The target is a DUF4926 domain-containing protein from Cyanobacteriota, and the sequence used here may be just one domain of it. The site of interest is a patch of strands and adjoining loops that mixes hydrophobic, polar and acidic side chains.

Target sequence: MSRVSDRPQTAVPSACHIQLAEVMELNDPNQAWQVRSGTVVLCRIVDGVQQCFFTAHAGEVIFGVPTQDSELVAIAIEPATITAIS

Starting binder, an antibody Fv: VH: EVQLVQSGAEVKKPGSSVKVSCKASGGTFSRSMISWVRQAPGQGLEWMGVILIIVDMTNYAQKFQGRVTITADESTSTAYMELSSLRSEDTAVYYCARADTRSYTLDSWGQGTLVTVSS VL: NFMLTQPHSVSESPGKTVTISCTRSSGSIGSDSVQWYQQRPGSAPTTVIYEDSKRPSGVPDRFSGSIDSSSNSASLTISGLKTEDEADYYCQSSDRSIFLIVFGGGTKLTVL

Modelled complex:
Amino acid sequence: MSRVSDRPQTAVPSACHIQLAEVMELNDPNQAWQVRSGTVVLCRIVDGVQQCFFTAHAGEVIFGVPTQDSELVAIAIEPATITAIS
Amino acid sequence: EVQLVQSGAEVKKPGSSVKVSCKASGGTFSRSMISWVRQAPGQGLEWMGVILIIVDMTNYAQKFQGRVTITADESTSTAYMELSSLRSEDTAVYYCARADTRSYTLDSWGQGTLVTVSS
Amino acid sequence: NFMLTQPHSVSESPGKTVTISCTRSSGSIGSDSVQWYQQRPGSAPTTVIYEDSKRPSGVPDRFSGSIDSSSNSASLTISGLKTEDEADYYCQSSDRSIFLIVFGGGTKLTVL
């Protein structure tokens, strides 16, 4: 299996394939993603403590946030494909 | 630079259970993926299972399914492996190791815990 | 699930080169990265190769890793063998679609 980082760029749609335990950072508030398959968990990291607050399934949309005092990550708990949306 | 320190050696009777602890320091425990691997005397490494702590996601090797439980306590930065229904062939050194979430490389290992099962 | 098969033992003289193979039984060796661990008696394993061919800091460049898709195998190559290289060596891969880790059976390297 190839590494996630070798996928094509921002052309619509741009797909990312996320394996179990892989982490995707959601650091761009102008970027949204749609879950096409699989399941990801959204976790917020505040002061080094992670708080998972949402499970996104196929069809659901996830949004990036500014990285000010915290980070937002998506973690695959089922192998997932997500695509960028504008 | 993650350091893993395991609980001390144990002697157990057949049919009992053992719970080995693995305390982590350095790095972020919540983001850790901890694997348990054992090694019987003179034998190779045998994977037992893994936990991704942040989401409490586990998987176990088929051989140990039903007998092994891997858990974590974020408040103490400690992972645990419990093996039940012990038999003499469970005599081994039990290691915890931190796995990288991208490659599943075991990049830091505990010192090992000898568990001896004897009647 | 798949297995990783290693020779039980290999031996070679100091200064020479040895190659330890790691063959995957099903699915492609290229599906997930291959790691190599060195274990000396009485010690925990340490990583000598990760992500097929990368060396952690402190591992000498005479250790190298490679993948051969045609034989569905990975190899650890140790050149310029030293007596301190005598150890057990394990390959490891995974199936990240099912949260699985797999070790090879291990290879005892003897430096004569």

Binder residues are marked HC (heavy chain) or LC (light chain), and unmarked residues belong to the target. Numbering runs sequentially along each chain and follows no antibody scheme. Every structure and outcome here is a computational prediction, not a measurement. Each design is built on the best one so far, the current lead, and its swaps carry forward only if it takes over that role.

## Design 1

Q: The starting binder has no reliable placement on the target, so its contacts are unknown. Would HC S30→Y + HC I54→N + LC S97→M make the complex more or less stable?

A: Less stable, by prediction. The placement stays uncertain, so no contact explains the decline.

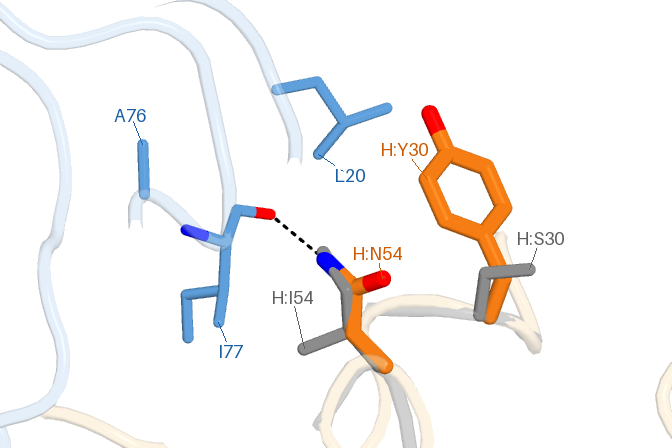
HC I54→N and HC S30→Y near target L20, A76 and I77, with the old binder laid onto the new pose, old side chains gray, new ones orange and target residues blue. Dashes in these pictures mark polar contacts in a single prediction; only those that persist from model to model count as bonds in the text.

## Design 2

Q: Does HC V55→I + HC T101→I + LC S31→K, again at positions without known partners, compromise binding?

A: Yes, predicted binding suffers. The added hydrophobic bulk and positive charge yield no dependable pose to interpret.

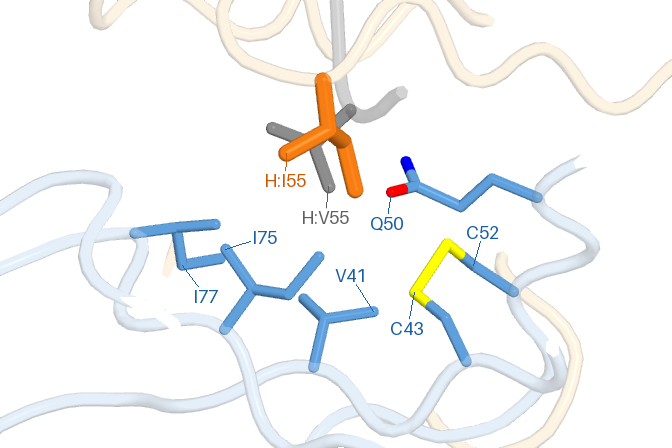
HC V55→I with target V41, C43, I75 and I77.

## Design 3

Q: Still without contacts to go on, where does HC R31→H + LC E51→Y + LC S97→Y land relative to the current lead?

A: About on par in the prediction. The pose remains unresolved, and the starting binder stays the lead.

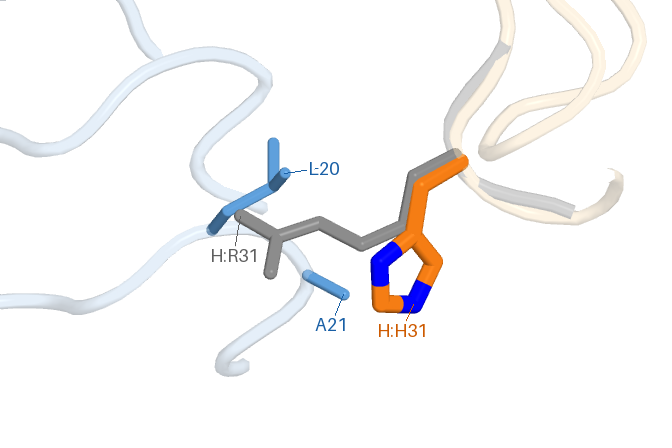
HC R31→H near target L20 and A21, with the old binder laid onto the new pose.

## Design 4

Q: HC R31→K + HC T101→N + LC R96→A alters CDR-H1, CDR-H3 and CDR-L3, none with established contacts. Would the complex be more or less stable?

A: More stable, as modelled, and this becomes the current lead. In a now definite pose, HC K31 forms salt bridges with E25 and E71 and rests against I45. HC N101 hydrogen-bonds to the A21 backbone, and LC A96 sits against Q19. Lysine plausibly suits the acidic pair, and asparagine's amide the exposed backbone, but no single swap can take the credit.

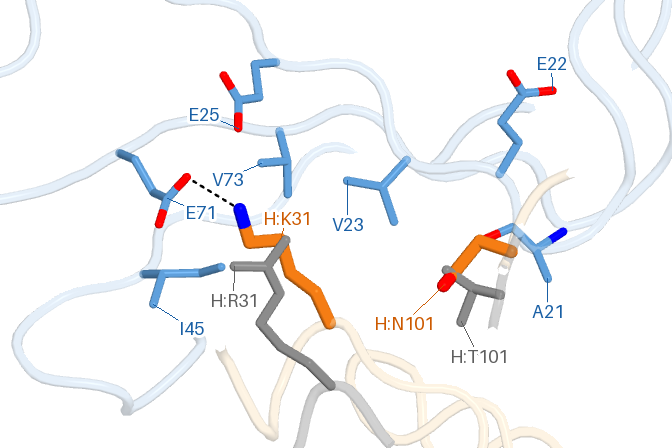
HC R31→K and HC T101→N with target A21, E25, I45 and E71.

## Design 5

Q: HC S30 grazes I45 and G48, HC L52 leans on A21, and HC R102 lies against E22 in a salt bridge. Does HC S30→P + HC L52→I + HC R102→D compromise binding?

A: Yes, severely, according to the prediction, which no longer settles on a pose. Aspartate would put a negative charge beside E22, a likely source of repulsion, although the other swaps may contribute.

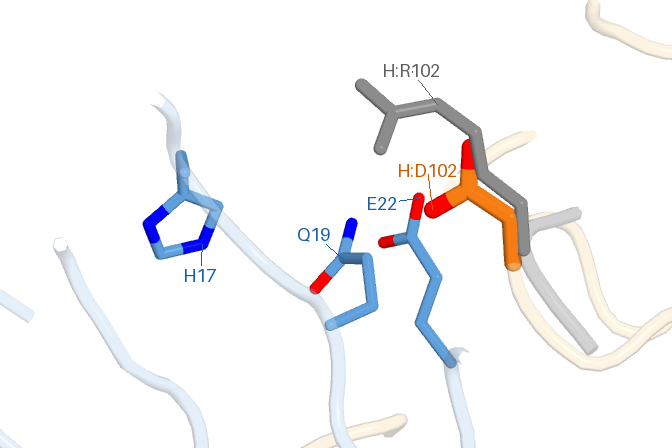
HC R102→D, laid onto the earlier pose, with target H17, Q19 and E22.

## Design 6

Q: HC K31 pairs with E25 and E71 and touches I45, while HC M33 contacts A21. Would HC K31→V + HC M33→Y leave the complex more or less stable?

A: Far less stable, as computed, with no trustworthy pose. Valine cannot make lysine's salt bridges, and a rigid tyrosine ring may fit poorly where flexible methionine lies.

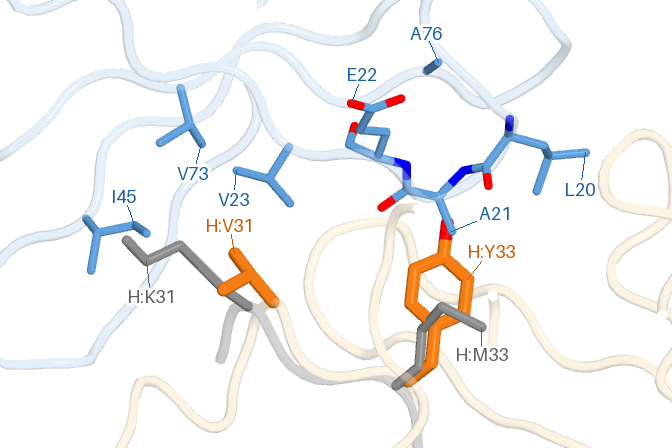
HC K31→V and HC M33→Y, laid onto the earlier pose, with target A21, V23 and I45.

## Design 7

Q: HC V55 packs against V41 and I77, and HC R102 pairs with E22. Where does HC V55→I + HC R102→K land?

A: Below the current lead in predicted binding. HC K102 keeps the salt bridge and adds a backbone hydrogen bond to Q19, but HC I55 trades its partners for I75. HC M57 shifts from I77 to A21, which HC M33 releases. The cost may lie in this reshuffled packing or in losing arginine's broader charged tip.

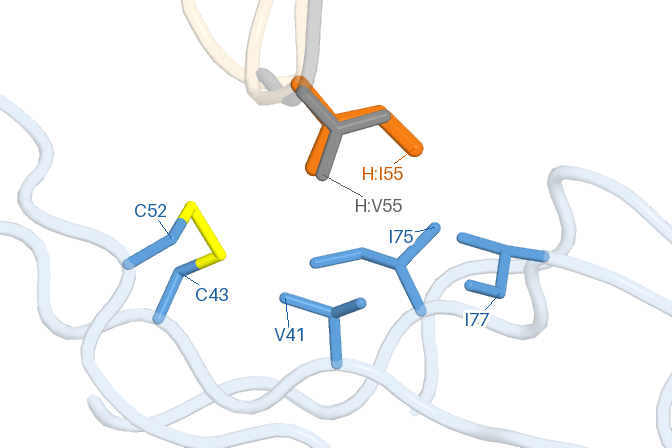
HC V55→I with target V41, I75 and I77.

## Design 8

Q: HC I54 nestles among C43, I45, Q50 and I75, with a backbone hydrogen bond to Q50, and LC A96 meets Q19. Does HC I54→Y + LC A96→W compromise binding?

A: Yes, the predicted loss is large, and the binder's position becomes uncertain. Both swaps put big aromatic rings where smaller side chains already reach the target, so crowding is a reasonable guess.

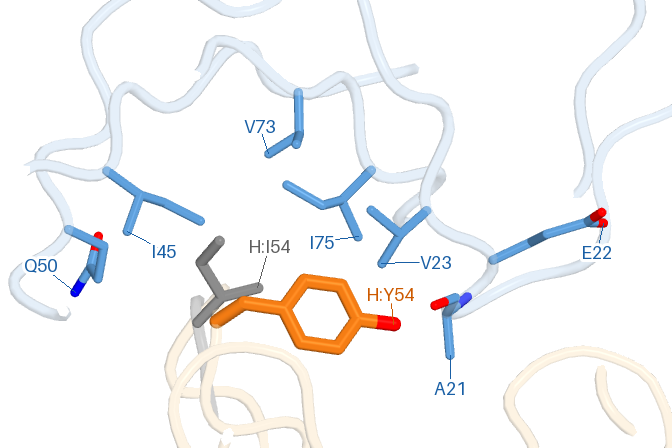
HC I54→Y, laid onto the earlier pose, with target I45, Q50 and I75.

## Design 9

Q: HC R102 holds its salt bridge to E22, while LC S97 only brushes L20 and P79. Where does HC R102→H + LC S97→Y land?

A: Below the current lead, by prediction. HC H102 still touches E22 and hydrogen-bonds to it, adding a backbone bond to Q19, but the salt bridge is gone. LC Y97 rests on P79, and LC F99 loses A21. Histidine, being mostly neutral, is probably a poorer partner for glutamate.

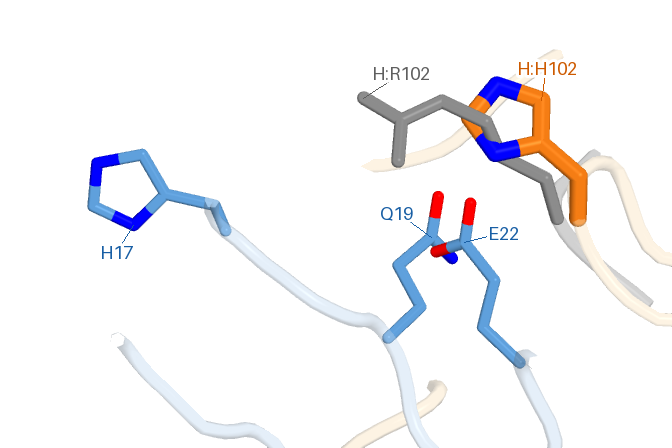
HC R102→H with target H17, Q19 and E22.

## Design 10

Q: In CDR-H1, HC S30 scarcely reaches I45 and G48, and HC S32 has no lasting target contact. Would HC S30→L + HC S32→L make the complex more or less stable?

A: Far more stable in the prediction, and this becomes the current lead. HC L30 lies across I45, G48, V49 and Q50, while HC L32 still has no regular partner. Some packing disappears: HC K31 leaves I45, and HC M33 and LC F99 leave A21. The likely gain comes from covering a largely nonpolar patch that serine is too short to fill, though HC L32 could help by shaping the loop.

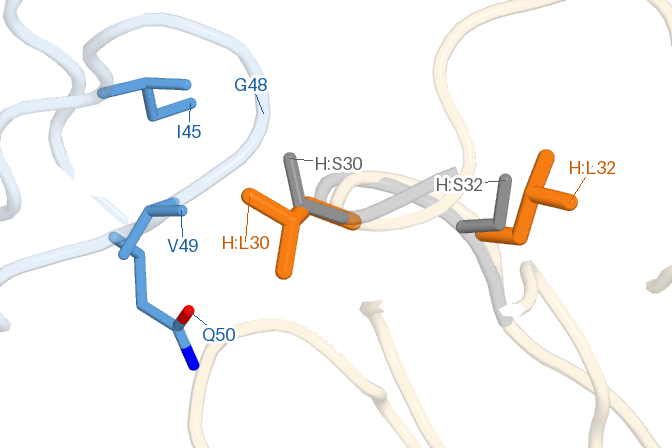
HC S30→L and HC S32→L with target I45, G48, V49 and Q50.

## Design 11

Q: HC K31 now touches V23 while bridging E25 and E71, and LC F99 rests on L20. Does HC K31→F + LC F99→V compromise binding?

A: Yes, modelled binding falls sharply, and no clear pose emerges. Phenylalanine offers the acidic pair no countercharge, and valine may be too short to cover L20.

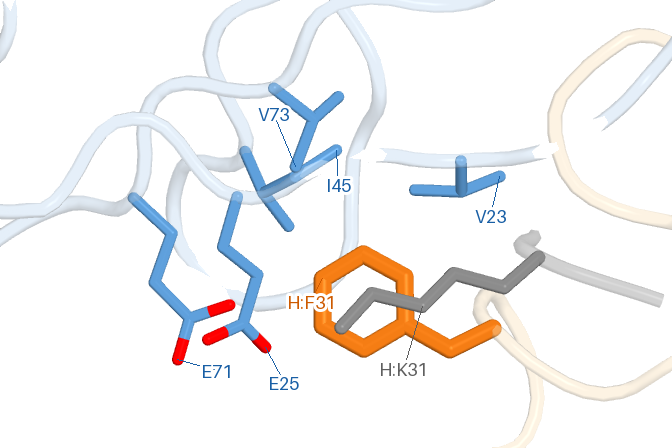
HC K31→F with target V23, E25 and E71.

## Design 12

Q: HC D100 has no consistent target contact. HC N101 touches A21 and bonds to its backbone, and HC R102 pairs with E22 and makes a backbone hydrogen bond to Q19. Where does HC D100→V + HC N101→T + HC R102→K land?

A: Far below the current lead, as computed. HC T101 touches A21 without the hydrogen bond, HC K102 keeps only the Q19 bond, and HC V100 finds no partner. LC F99 regains A21, while HC K31 loses V23. The missing polar links from CDR-H3 probably explain much of the drop.

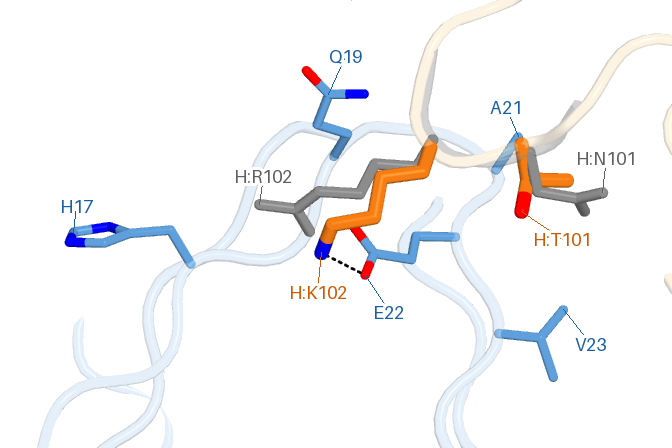
HC N101→T and HC R102→K with target Q19, A21 and E22.

## Design 13

Q: HC I54 sits among C43, I45, Q50 and I75, HC R102 engages Q19 and E22, and LC F99 covers L20. Would HC I54→L + HC R102→E + LC F99→V make the complex more or less stable?

A: Much less stable, by prediction, and in a different pose. HC L54 now meets L20, A21 and I77, while HC E102 and LC V99 merely skim target H57 and T55, respectively. Charge reversal opposite E22 may dislodge the binder, so this says little about leucine alone.

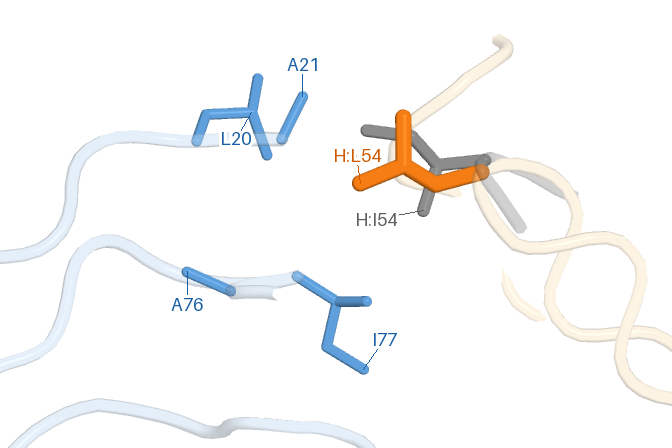
HC I54→L near target L20, A21 and I77, with the old binder laid onto the new pose.

## Design 14

Q: HC Y104 hydrogen-bonds to the backbone of L20, and LC F99 packs against that same residue. Does HC Y104→F + LC F99→Q compromise binding?

A: Yes, expected binding is far weaker, and the pose is in doubt. One swap deletes tyrosine's hydroxyl and the other replaces a hydrophobic ring with an amide, so both holds on L20 may fail together.

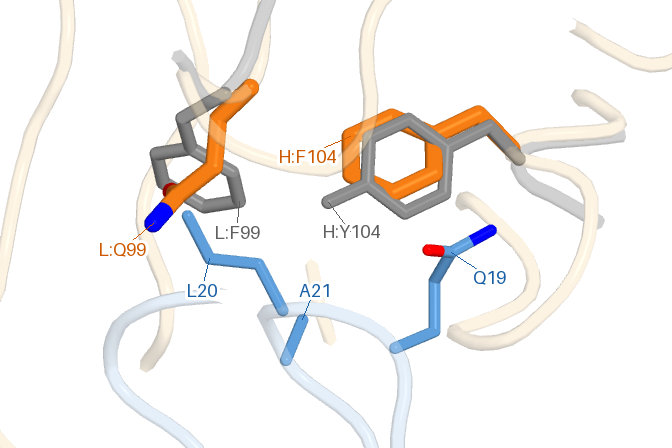
LC F99→Q and HC Y104→F, laid onto the earlier pose, with target Q19, L20 and A21.

## Design 15

Q: HC R102 engages Q19 and E22, LC A96 touches Q19, and LC F99 touches L20. Where does HC R102→K + LC A96→R + LC F99→E land?

A: Far below the current lead in the prediction, without a settled pose. Two nonpolar contact residues become charged, which probably makes them costly to bury against this target loop.

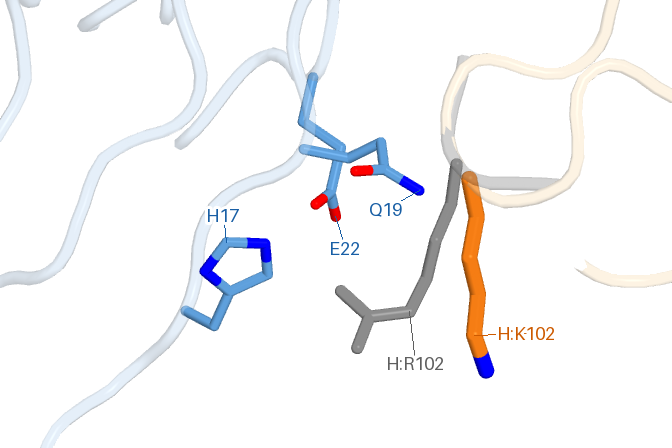
HC R102→K, laid onto the earlier pose, with target H17, Q19 and E22.

## Design 16

Q: HC L30 spans I45, G48, V49 and Q50, HC I54 contacts C43, I45, Q50 and I75, and LC D32 grazes Q19. Would HC L30→V + HC I54→V + LC D32→I make the complex more or less stable?

A: Less stable, as modelled. HC V30 misses V49, HC V54 loses I45 and the backbone bond to Q50, and LC I32 still only grazes Q19. HC K31 trades V23 for I45, and HC N101 stops packing against A21. HC V55 gains I77 and LC F99 gains A21, apparently too little to offset the valines' shorter reach.

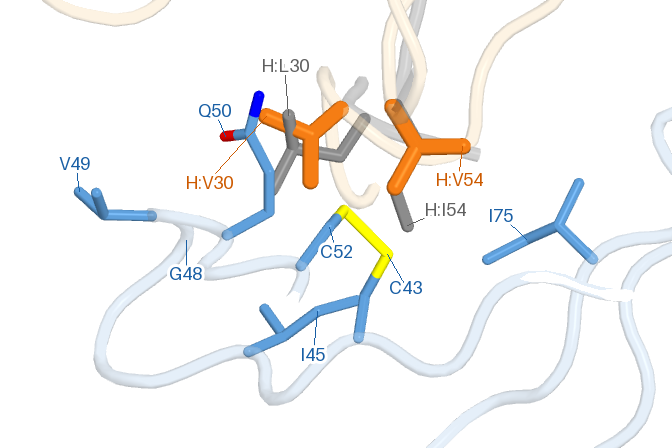
HC I54→V and HC L30→V with target C43, I45, V49 and Q50.

## Design 17

Q: HC N101 touches A21 and bonds to its backbone, while LC D52 makes no persistent target contact. Does HC N101→T + LC D52→N compromise binding?

A: Yes, greatly, by prediction, and the binder cannot be placed reliably. Threonine may be too short for the A21 hydrogen bond, which is also missing in design 12, although an indirect effect of LC N52 remains possible.

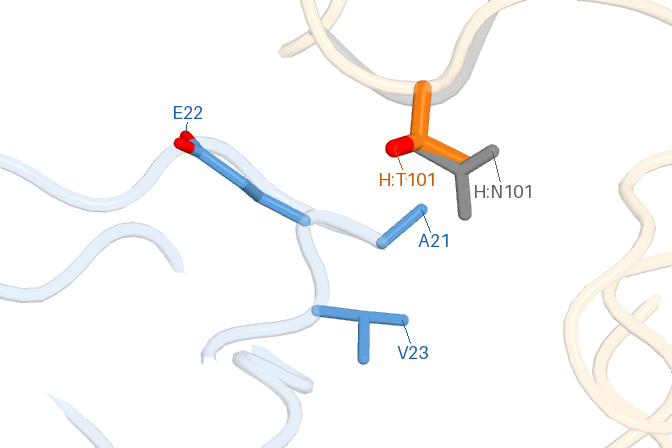
HC N101→T with target A21, E22 and V23.

## Design 18

Q: HC K31 touches V23 and pairs with E25 and E71, HC I53 brushes Q50, and LC D32 brushes Q19. Where does HC K31→N + HC I53→E + LC D32→Q land?

A: Far below the current lead, as computed, with no convincing pose. The heavy chain loses a positive charge and gains a negative one, likely a poor match for this acidic surface.

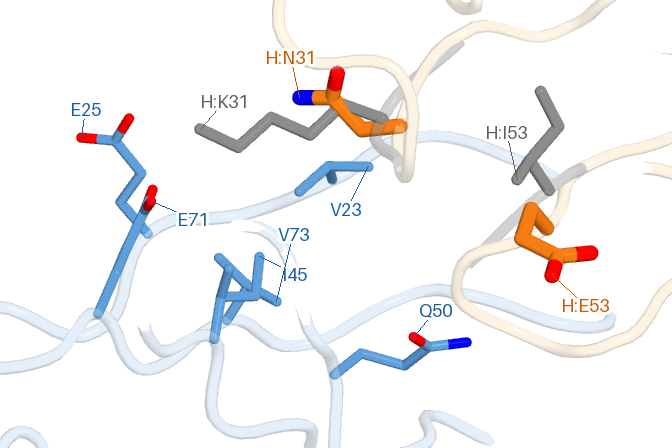
HC K31→N and HC I53→E, laid onto the earlier pose, with target E25, Q50 and E71.

## What the target wants

The best design overall is design 10, predicted to bind far better than the start and with a confidently modelled interface. It carries HC S30→L + HC R31→K + HC S32→L + HC T101→N + LC R96→A.

Final sequence: VH: EVQLVQSGAEVKKPGSSVKVSCKASGGTFLKLMISWVRQAPGQGLEWMGVILIIVDMTNYAQKFQGRVTITADESTSTAYMELSSLRSEDTAVYYCARADNRSYTLDSWGQGTLVTVSS VL: NFMLTQPHSVSESPGKTVTISCTRSSGSIGSDSVQWYQQRPGSAPTTVIYEDSKRPSGVPDRFSGSIDSSSNSASLTISGLKTEDEADYYCQSSDASIFLIVFGGGTKLTVL

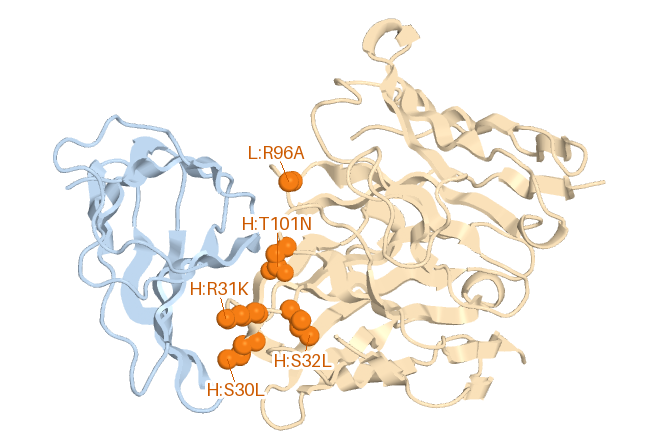
The whole final complex, with the target pale blue, the binder pale orange and side chains that differ from the start as orange spheres.

The predictions favor medium-sized aliphatic side chains over the target's hydrophobic strands: leucine at HC 30 across I45 and G48 to Q50, and isoleucine at HC 54 among C43, I45, Q50 and I75. Around them, HC L52 covers A21, HC V55 covers V41, HC M57 meets L20 and I77, and framework residue HC E74 hydrogen-bonds to Q50.

They also favor particular positive residues opposite the glutamates: lysine at HC 31 for E25 and E71, and arginine at HC 102 for E22. Along the stretch from Q19 to A21, they favor backbone hydrogen bonds from HC N101 and HC Y104, with a small LC A96 against Q19 and an aromatic LC F99 against L20.

Because the swaps always come in groups, each preference is an inference. On that footing, the predictions argue against removing or reversing those positive charges, putting bulky rings at HC 54 or LC 96, and making LC 99 small or polar. Even conservative swaps, such as lysine at HC 102, threonine at HC 101 or valine at HC 30 and HC 54, accompany weaker predicted binding, which suggests that this site needs matching reach and shape as well as matching chemistry.